# Designing a nanobody against a TenA family transcriptional regulator

The target is a bacterial TenA family transcriptional regulator.

Target sequence: MTLDRTSVRGESARPVQTFADQVEALAHSAFSSNALNNDFYAMWTSKQMTPRQIAVFARNYGEFNRAFPEVLAVMISSTRNVTAQAEYAKTLYSELGYGNPEKVHSVLFDAWLSELGHKFGRDVRLDWMSISNELDVLPETHALIDGEKHLYGLDNATAAGAQLALEWQAYTMLRKLYDGALIYKHLWDDEDAFHEACEYFYAHIGATEKEHKVESLSAARQFASDASALERMTHGFNTHLRLFEEFWNAVAREMAAVSSH

Starting nanobody: DVQLVESGGGLVQPGGSLRLSCAASGFTFSYYAMSWFRQAPGKEREFIGAIRSSGGNTYYADSEKGRFTISRDNSKNTLYLQMNSLRPEDTAVYYCAAAGGRVLRDVDSAEYWGQGTLVTVSS

Folding the sequences together gives this model.
Amino acid sequence: MTLDRTSVRGESARPVQTFADQVEALAHSAFSSNALNNDFYAMWTSKQMTPRQIAVFARNYGEFNRAFPEVLAVMISSTRNVTAQAEYAKTLYSELGYGNPEKVHSVLFDAWLSELGHKFGRDVRLDWMSISNELDVLPETHALIDGEKHLYGLDNATAAGAQLALEWQAYTMLRKLYDGALIYKHLWDDEDAFHEACEYFYAHIGATEKEHKVESLSAARQFASDASALERMTHGFNTHLRLFEEFWNAVAREMAAVSSH
Amino acid sequence: DVQLVESGGGLVQPGGSLRLSCAASGFTFSYYAMSWFRQAPGKEREFIGAIRSSGGNTYYADSEKGRFTISRDNSKNTLYLQMNSLRPEDTAVYYCAAAGGRVLRDVDSAEYWGQGTLVTVSS
Repeated sequence: MTLDRTSVRGESARPVQTFADQVEALAHSAFSSNALNNDFYAMWTSKQMTPRQIAVFARNYGEFNRAFPEVLAVMISSTRNVTAQAEYAKTLYSELGYGNPEKVHSVLFDAWLSELGHKFGRDVRLDWMSISNELDVLPETHALIDGEKHLYGLDNATAAGAQLALEWQAYTMLRKLYDGALIYKHLWDDEDAFHEACEYFYAHIGATEKEHKVESLSAARQFASDASALERMTHGFNTHLRLFEEFWNAVAREMAAVSSH
Repeated sequence: DVQLVESGGGLVQPGGSLRLSCAASGFTFSYYAMSWFRQAPGKEREFIGAIRSSGGNTYYADSEKGRFTISRDNSKNTLYLQMNSLRPEDTAVYYCAAAGGRVLRDVDSAEYWGQGTLVTVSS
């Protein structure tokens, strides 16, 4: 069957969306979602947080960040589609620092927090070991990680939708996280030192996040074979965005609670 | 909906042992850090110890170091307190508590409380 608008899809006056077009439209719907538009980002980007508030954020986001490579491995193991496996493997390899353990994304995040803690003062510790000894993760953080593992282990269309949601919201999330991080720049005497500490954000905001979006979209298109598959993909996509929304709402709520004490 | 139910309290002689249980329902138990508190008559509720959601790390009040052991079984939604070498000053109502996001050491931070179980150590 050819892609002639007059012979295949019927109406020549209004083009019919392909499944590939519908997957791309789904991906764009992340930008208006509550996963990206919530009280956490309003707080994080509006003013400097206290060390205790930052520790709440760092403990929970850090747990997600540390778990994500495992979550991707679940998805890679759940398909025999080599095109999709190759795309997911590129994303996993990026998360693991392209084979350099010092550039693993969770390591870079810990480095920024460790430096930030030192800038607040001698008695402030925001490194992973210190905050994990003082704080446990929120139930919603567990739900996000377990929910991702579940979604990514389901049928390939559902899993691809869940990954599409993650990668298409991730750029905006990381821009907002970096916008909040800039509020602390005044704590560094040397601007170059601040930028060196911010490597986590720069690793994500540049070409890496564009690559992850392209990879997730390319993989999702492999599984959008019919209306039923697209429905399952949409479910995985929206469920993952809801898990993020609940995660950020809980982080914001806990940050507000510790500030009042 | 959410319930924490302590059990295993009772009368015990000084130097004896007792094991308390806290059965949880109505929430995902494995997602919550759990704590034990106690309240003697006329006293404020005091922290005994806590355990992380995963069951890995435990924390104890200095006064209870070495005598009490906190454990949990996430497959049974149950928190435990093993108390050894009991003394008359251990006489109190014992409470379990749950909180997300931090290990509970402060009464005001608990999200959920049990009803308590009475432990009496006869002198």

Every structure and binding effect described here is computed, not measured.

## The binder's CDR2 and CDR3 loops

Problem: Is a candidate with the binder swaps Arg52Tyr, Arg102His and Arg105Gln expected to keep, gain or lose binding?

Solution: It is likely to lose binding, so the starting design stays. The swaps remove positive charge, but neither design has a reliable placement on the target, so contacts cannot explain the loss.

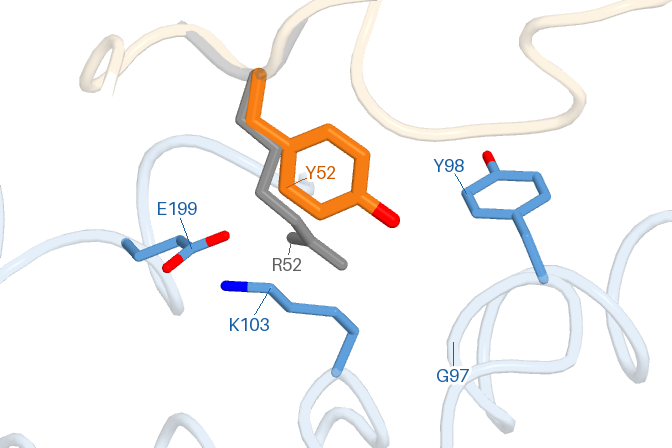
Arg52Tyr near target Gly97, Tyr98, Lys103 and Glu199, with the old binder laid onto the new pose (old side chain gray, new one orange, target residues blue). These views use one predicted model apiece and draw its polar contacts as dashes; the discussion ignores those that don't recur across predictions.

Problem: Is the Ser109Asp candidate predicted to bind more tightly than the starting design?

Solution: Yes, predicted binding is tighter, and it becomes the best design so far. The binder now settles into a defined pose, although its Asp109 makes no lasting target contact that would explain why.

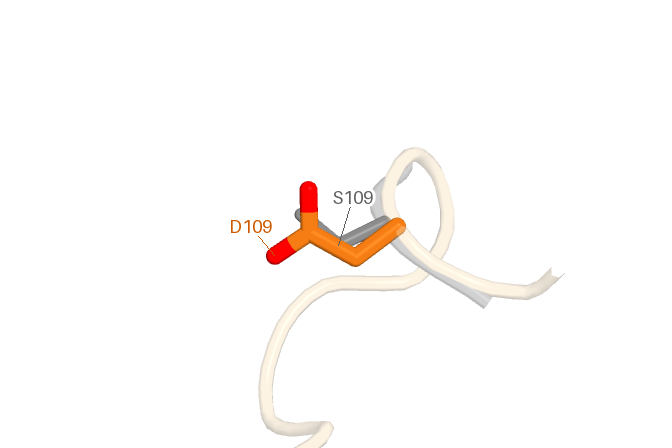
Ser109Asp, with no target residue close enough to draw.

Problem: Should Ala99Met outperform the best design so far?

Solution: No, it is predicted to underperform badly. Binder Ala99 has no steady partner on the target, yet methionine leaves the pose uncertain. The larger side chain may disturb the base of CDR3.

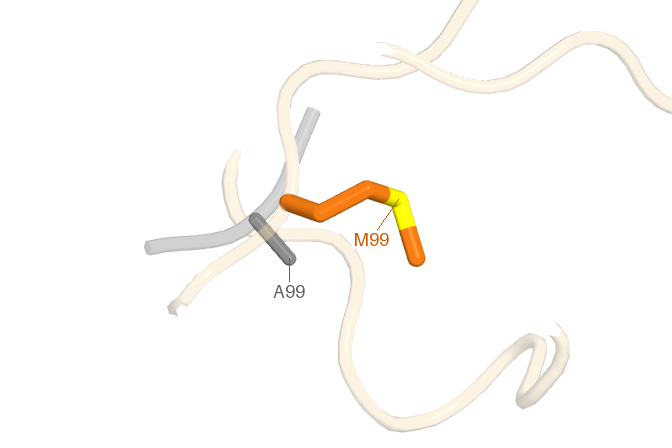
Ala99Met, with no target residue within drawing range.

Problem: Is Ser54Asp expected to keep, gain or lose binding?

Solution: It is likely to gain binding, and is carried forward with Asp109. Neither side chain touches the target steadily, so the benefit may be indirect. Binder Arg105 gains a salt bridge to target Glu134, while binder Arg52 loses hydrogen bonds to the backbone of target Asn133 and Leu135.

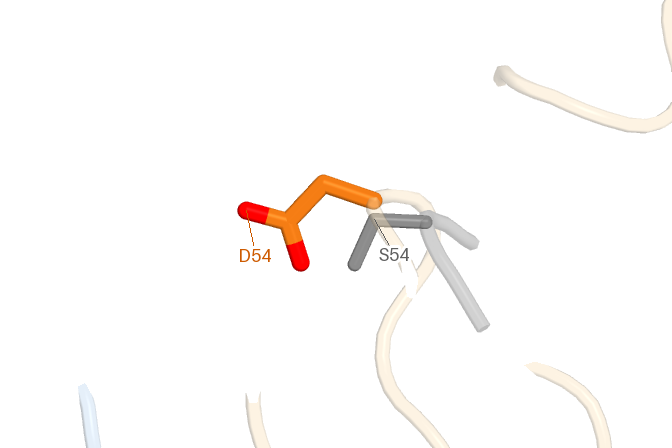
Ser54Asp, with no target residue near enough to show.

## Around target Asp136 and His142

Problem: Does Ala33Tyr tighten predicted binding over the best design so far?

Solution: No, modelled binding is far weaker. Ala33, in the binder's CDR1, rests against target Asp136, whereas the tyrosine candidate has no dependable pose. There is probably too little room for a ring.

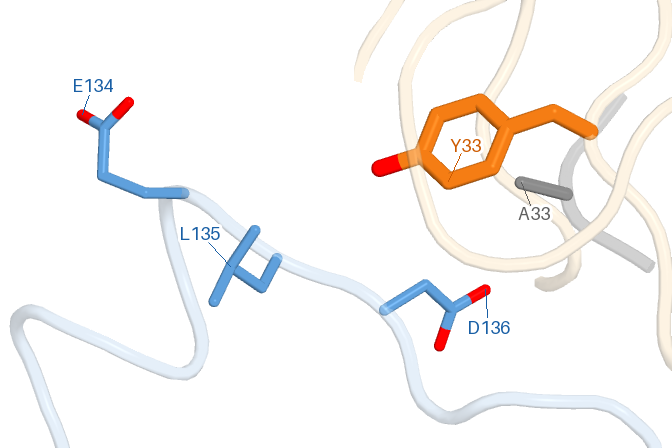
Ala33Tyr beside target Glu134, Leu135 and Asp136.

Problem: Should Ser53Leu outperform the best design so far?

Solution: No, it is predicted to fall far short. Binder Ser53 hydrogen-bonds to target Asp136 and His142 and lies against that histidine. Leucine adds bulk and lacks a hydroxyl, which may be why the pose becomes uncertain.

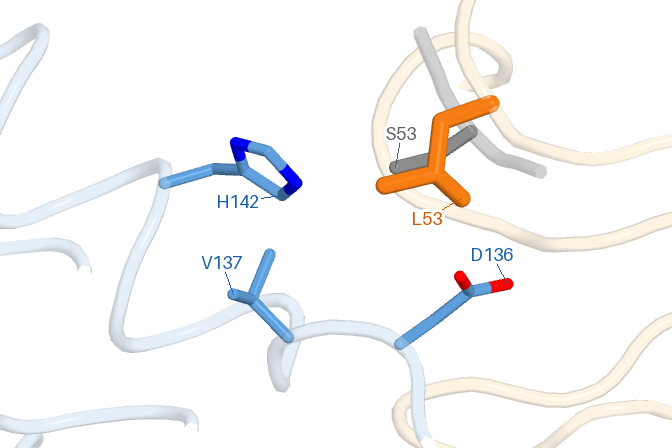
Ser53Leu beside target Asp136, Val137 and His142.

Problem: Is Tyr31Phe expected to keep, gain or lose binding?

Solution: It is likely to lose a great deal. Binder Tyr31 lies across target Pro139, His142, Ala143 and Asp146, hydrogen-bonding to Asp146. Phenylalanine lacks only the hydroxyl, yet gives no reliable pose, suggesting that this bond helps anchor CDR1.

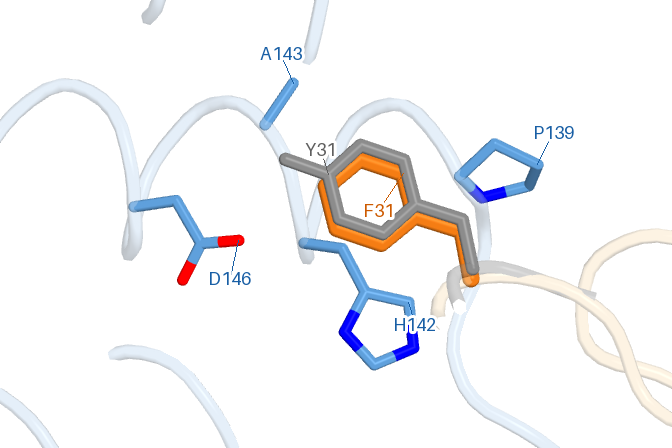
Tyr31Phe laid onto the earlier design's pose, with target Pro139, His142, Ala143 and Asp146.

Problem: Is Ser53Lys predicted to bind more tightly than the best design so far?

Solution: No, computed binding is much weaker. Lysine could in principle pair with target Asp136, but serine's hydrogen bonds give way to an unresolved pose. Like leucine, it is probably too large for this spot.

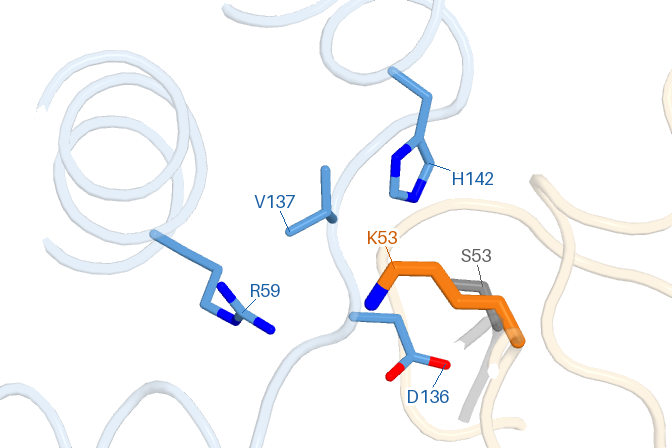
Ser53Lys among target Arg59, Asp136, Val137 and His142.

Problem: Should Ser30Arg, Asp108Pro and Ala110Gln together outperform the best design so far?

Solution: No, they are predicted to underperform severely. Binder Ser30 only grazes target His142, and binder Asp108 and Ala110 have no lasting target contacts, yet the candidate cannot be placed reliably. Proline might distort CDR3, but no swap can be singled out.

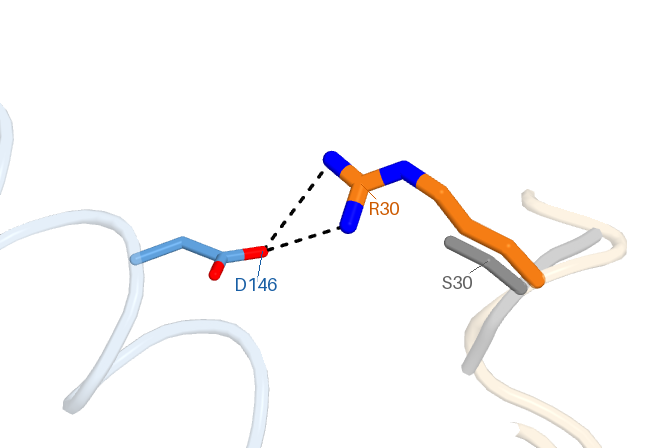
Ser30Arg near target Asp146.

Problem: Is Gly101Asn expected to keep, gain or lose binding?

Solution: A large loss is expected. Binder Gly101 skims the target from Leu135 to Pro139, and with asparagine no clear pose emerges. Having no side chain probably lets CDR3 approach this loop closely.

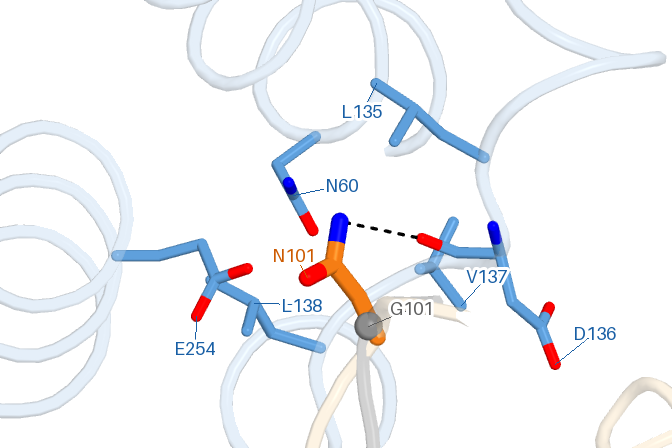
Gly101Asn with target Asn60, Leu135 through Leu138, and Glu254.

## The target's loop and surrounding helices

Problem: Do Ala33Gly, Val103Tyr and Glu111Arg together tighten predicted binding over the best design so far?

Solution: Yes, modelled binding is tighter, and all three are carried forward. Binder Gly33 only brushes target Asp136, where alanine rested. Binder Tyr103 keeps valine's contact with target Leu135 and also reaches target Arg52 and Glu134. Binder Glu111 had no steady partner, but Arg111 lies against target Pro139 and forms salt bridges with target Glu140 and Glu254, despite target Arg253 nearby.

The pose also shifts. Binder Arg52 regains its bonds to the backbone of target Asn133 and Leu135, binder Asp54 pairs with target Arg59, and binder Arg105 loses its bridge to target Glu134. Broader packing and better charge matching plausibly help, but the credit belongs to the set.

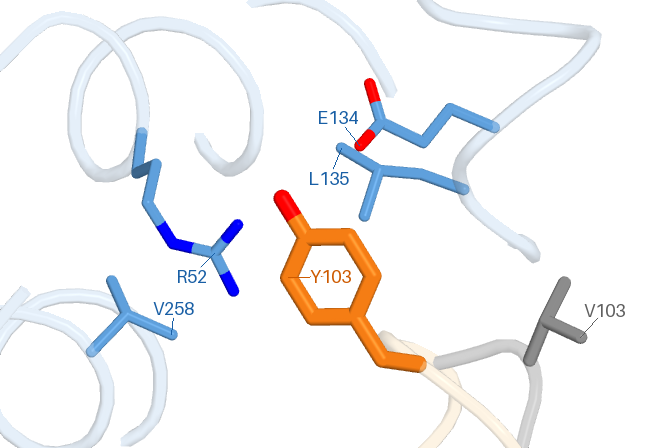
Val103Tyr with target Arg52, Glu134, Leu135 and Val258, the old binder laid onto the new pose.

Problem: Should a candidate with Arg52Asn, Arg102Tyr and Asp109Ser outperform the best design so far?

Solution: No, it is predicted to do far worse. Binder Asn52 still touches target Asp136 but lacks arginine's hydrogen bonds to the backbone of target Ser132, Asn133 and Leu135. Binder Tyr102 trades the salt bridge to target Glu254 for a backbone hydrogen bond and loses the backbone pairing with target Asp136. Binder position 109 still has no steady contact, though an earlier gain is reversed. Any of these swaps could contribute.

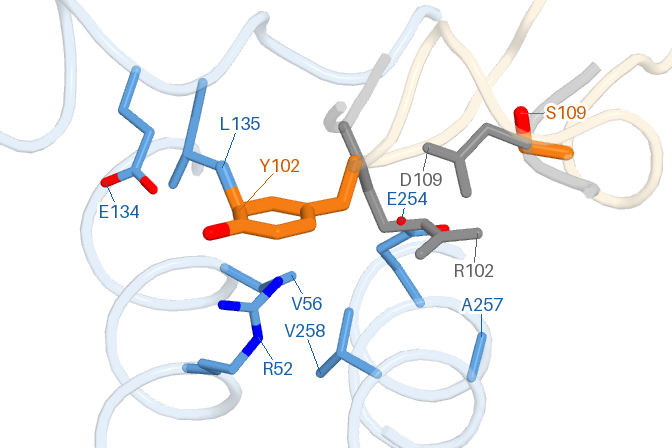
Arg102Tyr and Asp109Ser, with target residues including Val56, Leu135, Glu254 and Val258.

Problem: Is Arg111Ser expected to keep, gain or lose binding?

Solution: It is likely to lose heavily. Serine gives up arginine's contacts with target Pro139, Glu140 and Glu254, and binder Asp54 loses its bridge to target Arg59. This single swap suggests that the acidic patch needs a long, positive partner.

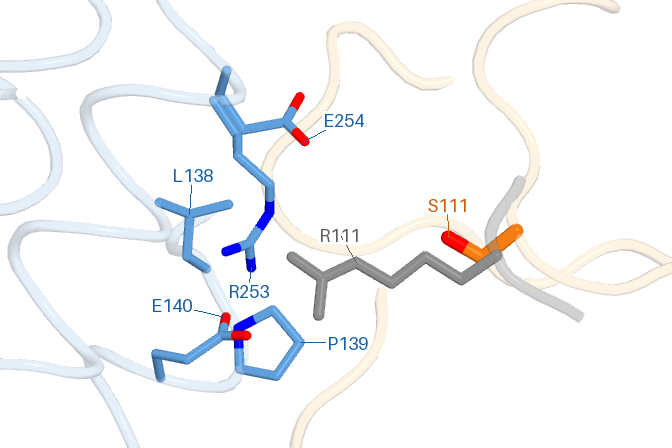
Arg111Ser with target Leu138, Pro139, Glu140, Arg253 and Glu254.

Problem: Is Tyr31Met predicted to bind more tightly than the best design so far?

Solution: No, predicted binding is far weaker. Methionine offers neither the ring that covers target Pro139 and His142 nor the hydroxyl for target Asp146, and the pose becomes uncertain. As with phenylalanine, hydrophobic bulk alone seems insufficient.

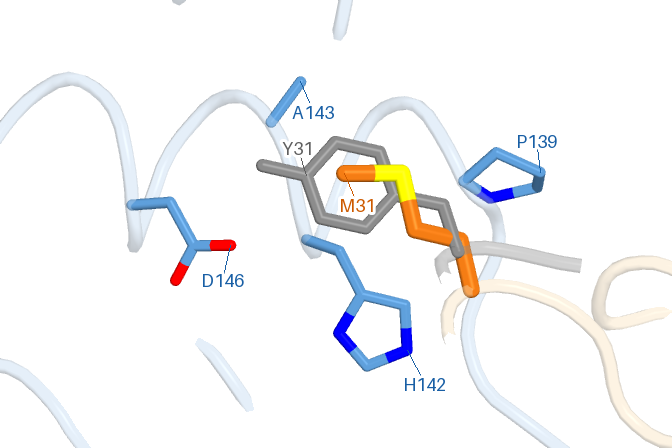
Tyr31Met beside target Pro139, His142, Ala143 and Asp146.

Problem: Should Arg102Tyr alone outperform the best design so far?

Solution: No, it is predicted to underperform by a wide margin. Tyrosine keeps arginine's packing against target Val56, Glu254 and Val258 and adds target Leu135, but loses the Glu254 salt bridge and the backbone pairing with target Asp136. Binder Ser53 and Asp54 lose contacts too. Extra packing apparently cannot replace these polar links.

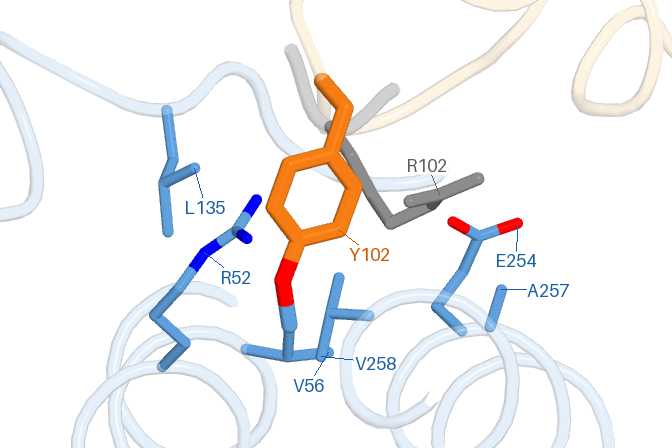
Arg102Tyr among target Arg52, Val56, Leu135, Glu254, Ala257 and Val258.

Problem: Is Asp54Tyr expected to keep, gain or lose binding?

Solution: A steep loss is expected. Tyrosine hydrogen-bonds to target Glu63 and touches target His142, but gives up aspartate's salt bridge to target Arg59 and backbone hydrogen bond with target Asp136. Bonds from binder Arg52 to target Leu135 and from binder Gly101 to target Asp136 also disappear, so the ring may unsettle the grip on the loop.

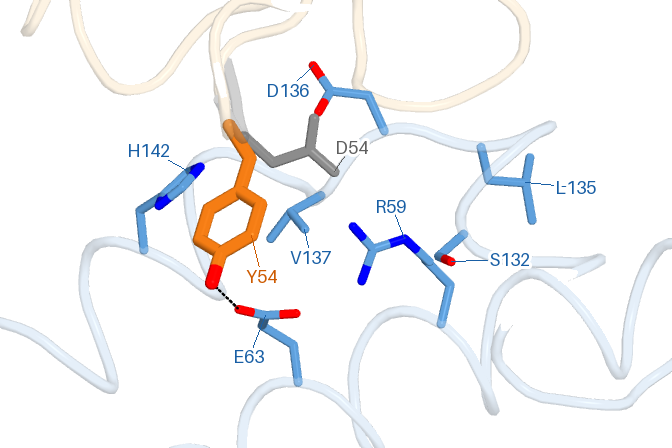
Asp54Tyr with target residues including Arg59, Glu63, Asp136 and His142.

## The whole interface

The best design overall carries Ala33Gly, Ser54Asp, Val103Tyr, Ser109Asp and Glu111Arg. It is predicted to bind far better than the start, with a confidently modelled interface.

Final nanobody: DVQLVESGGGLVQPGGSLRLSCAASGFTFSYYGMSWFRQAPGKEREFIGAIRSDGGNTYYADSEKGRFTISRDNSKNTLYLQMNSLRPEDTAVYYCAAAGGRYLRDVDDARYWGQGTLVTVSS

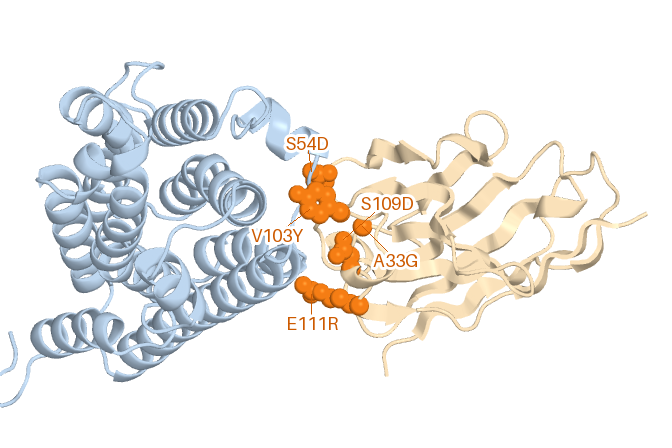
The final complex, target pale blue and binder pale orange, with side chains that differ from the start as orange spheres.

The predictions favor a binder that grips the target loop around Asp136. Binder Gly101 and Arg102 pair with its backbone, binder Ser53 supplies a small hydrogen-bonding side chain, and binder Arg52 reaches the neighbouring target backbone. Binder Tyr103 and Leu104 add packing, though neither is tested alone.

Around that loop, the predictions favor matched polar groups: binder Tyr31 with its hydroxyl at target Asp146, a compact acid at binder 54 facing target Arg59, and arginines at binder 102 and 111 for the acidic patch of target Glu140 and Glu254. They also favor binder Asp109, for reasons the contacts do not reveal. They argue against added bulk at binder 33, 53, 54, 99 and 101, and against trading a hydrogen bond or salt bridge for hydrophobic contact.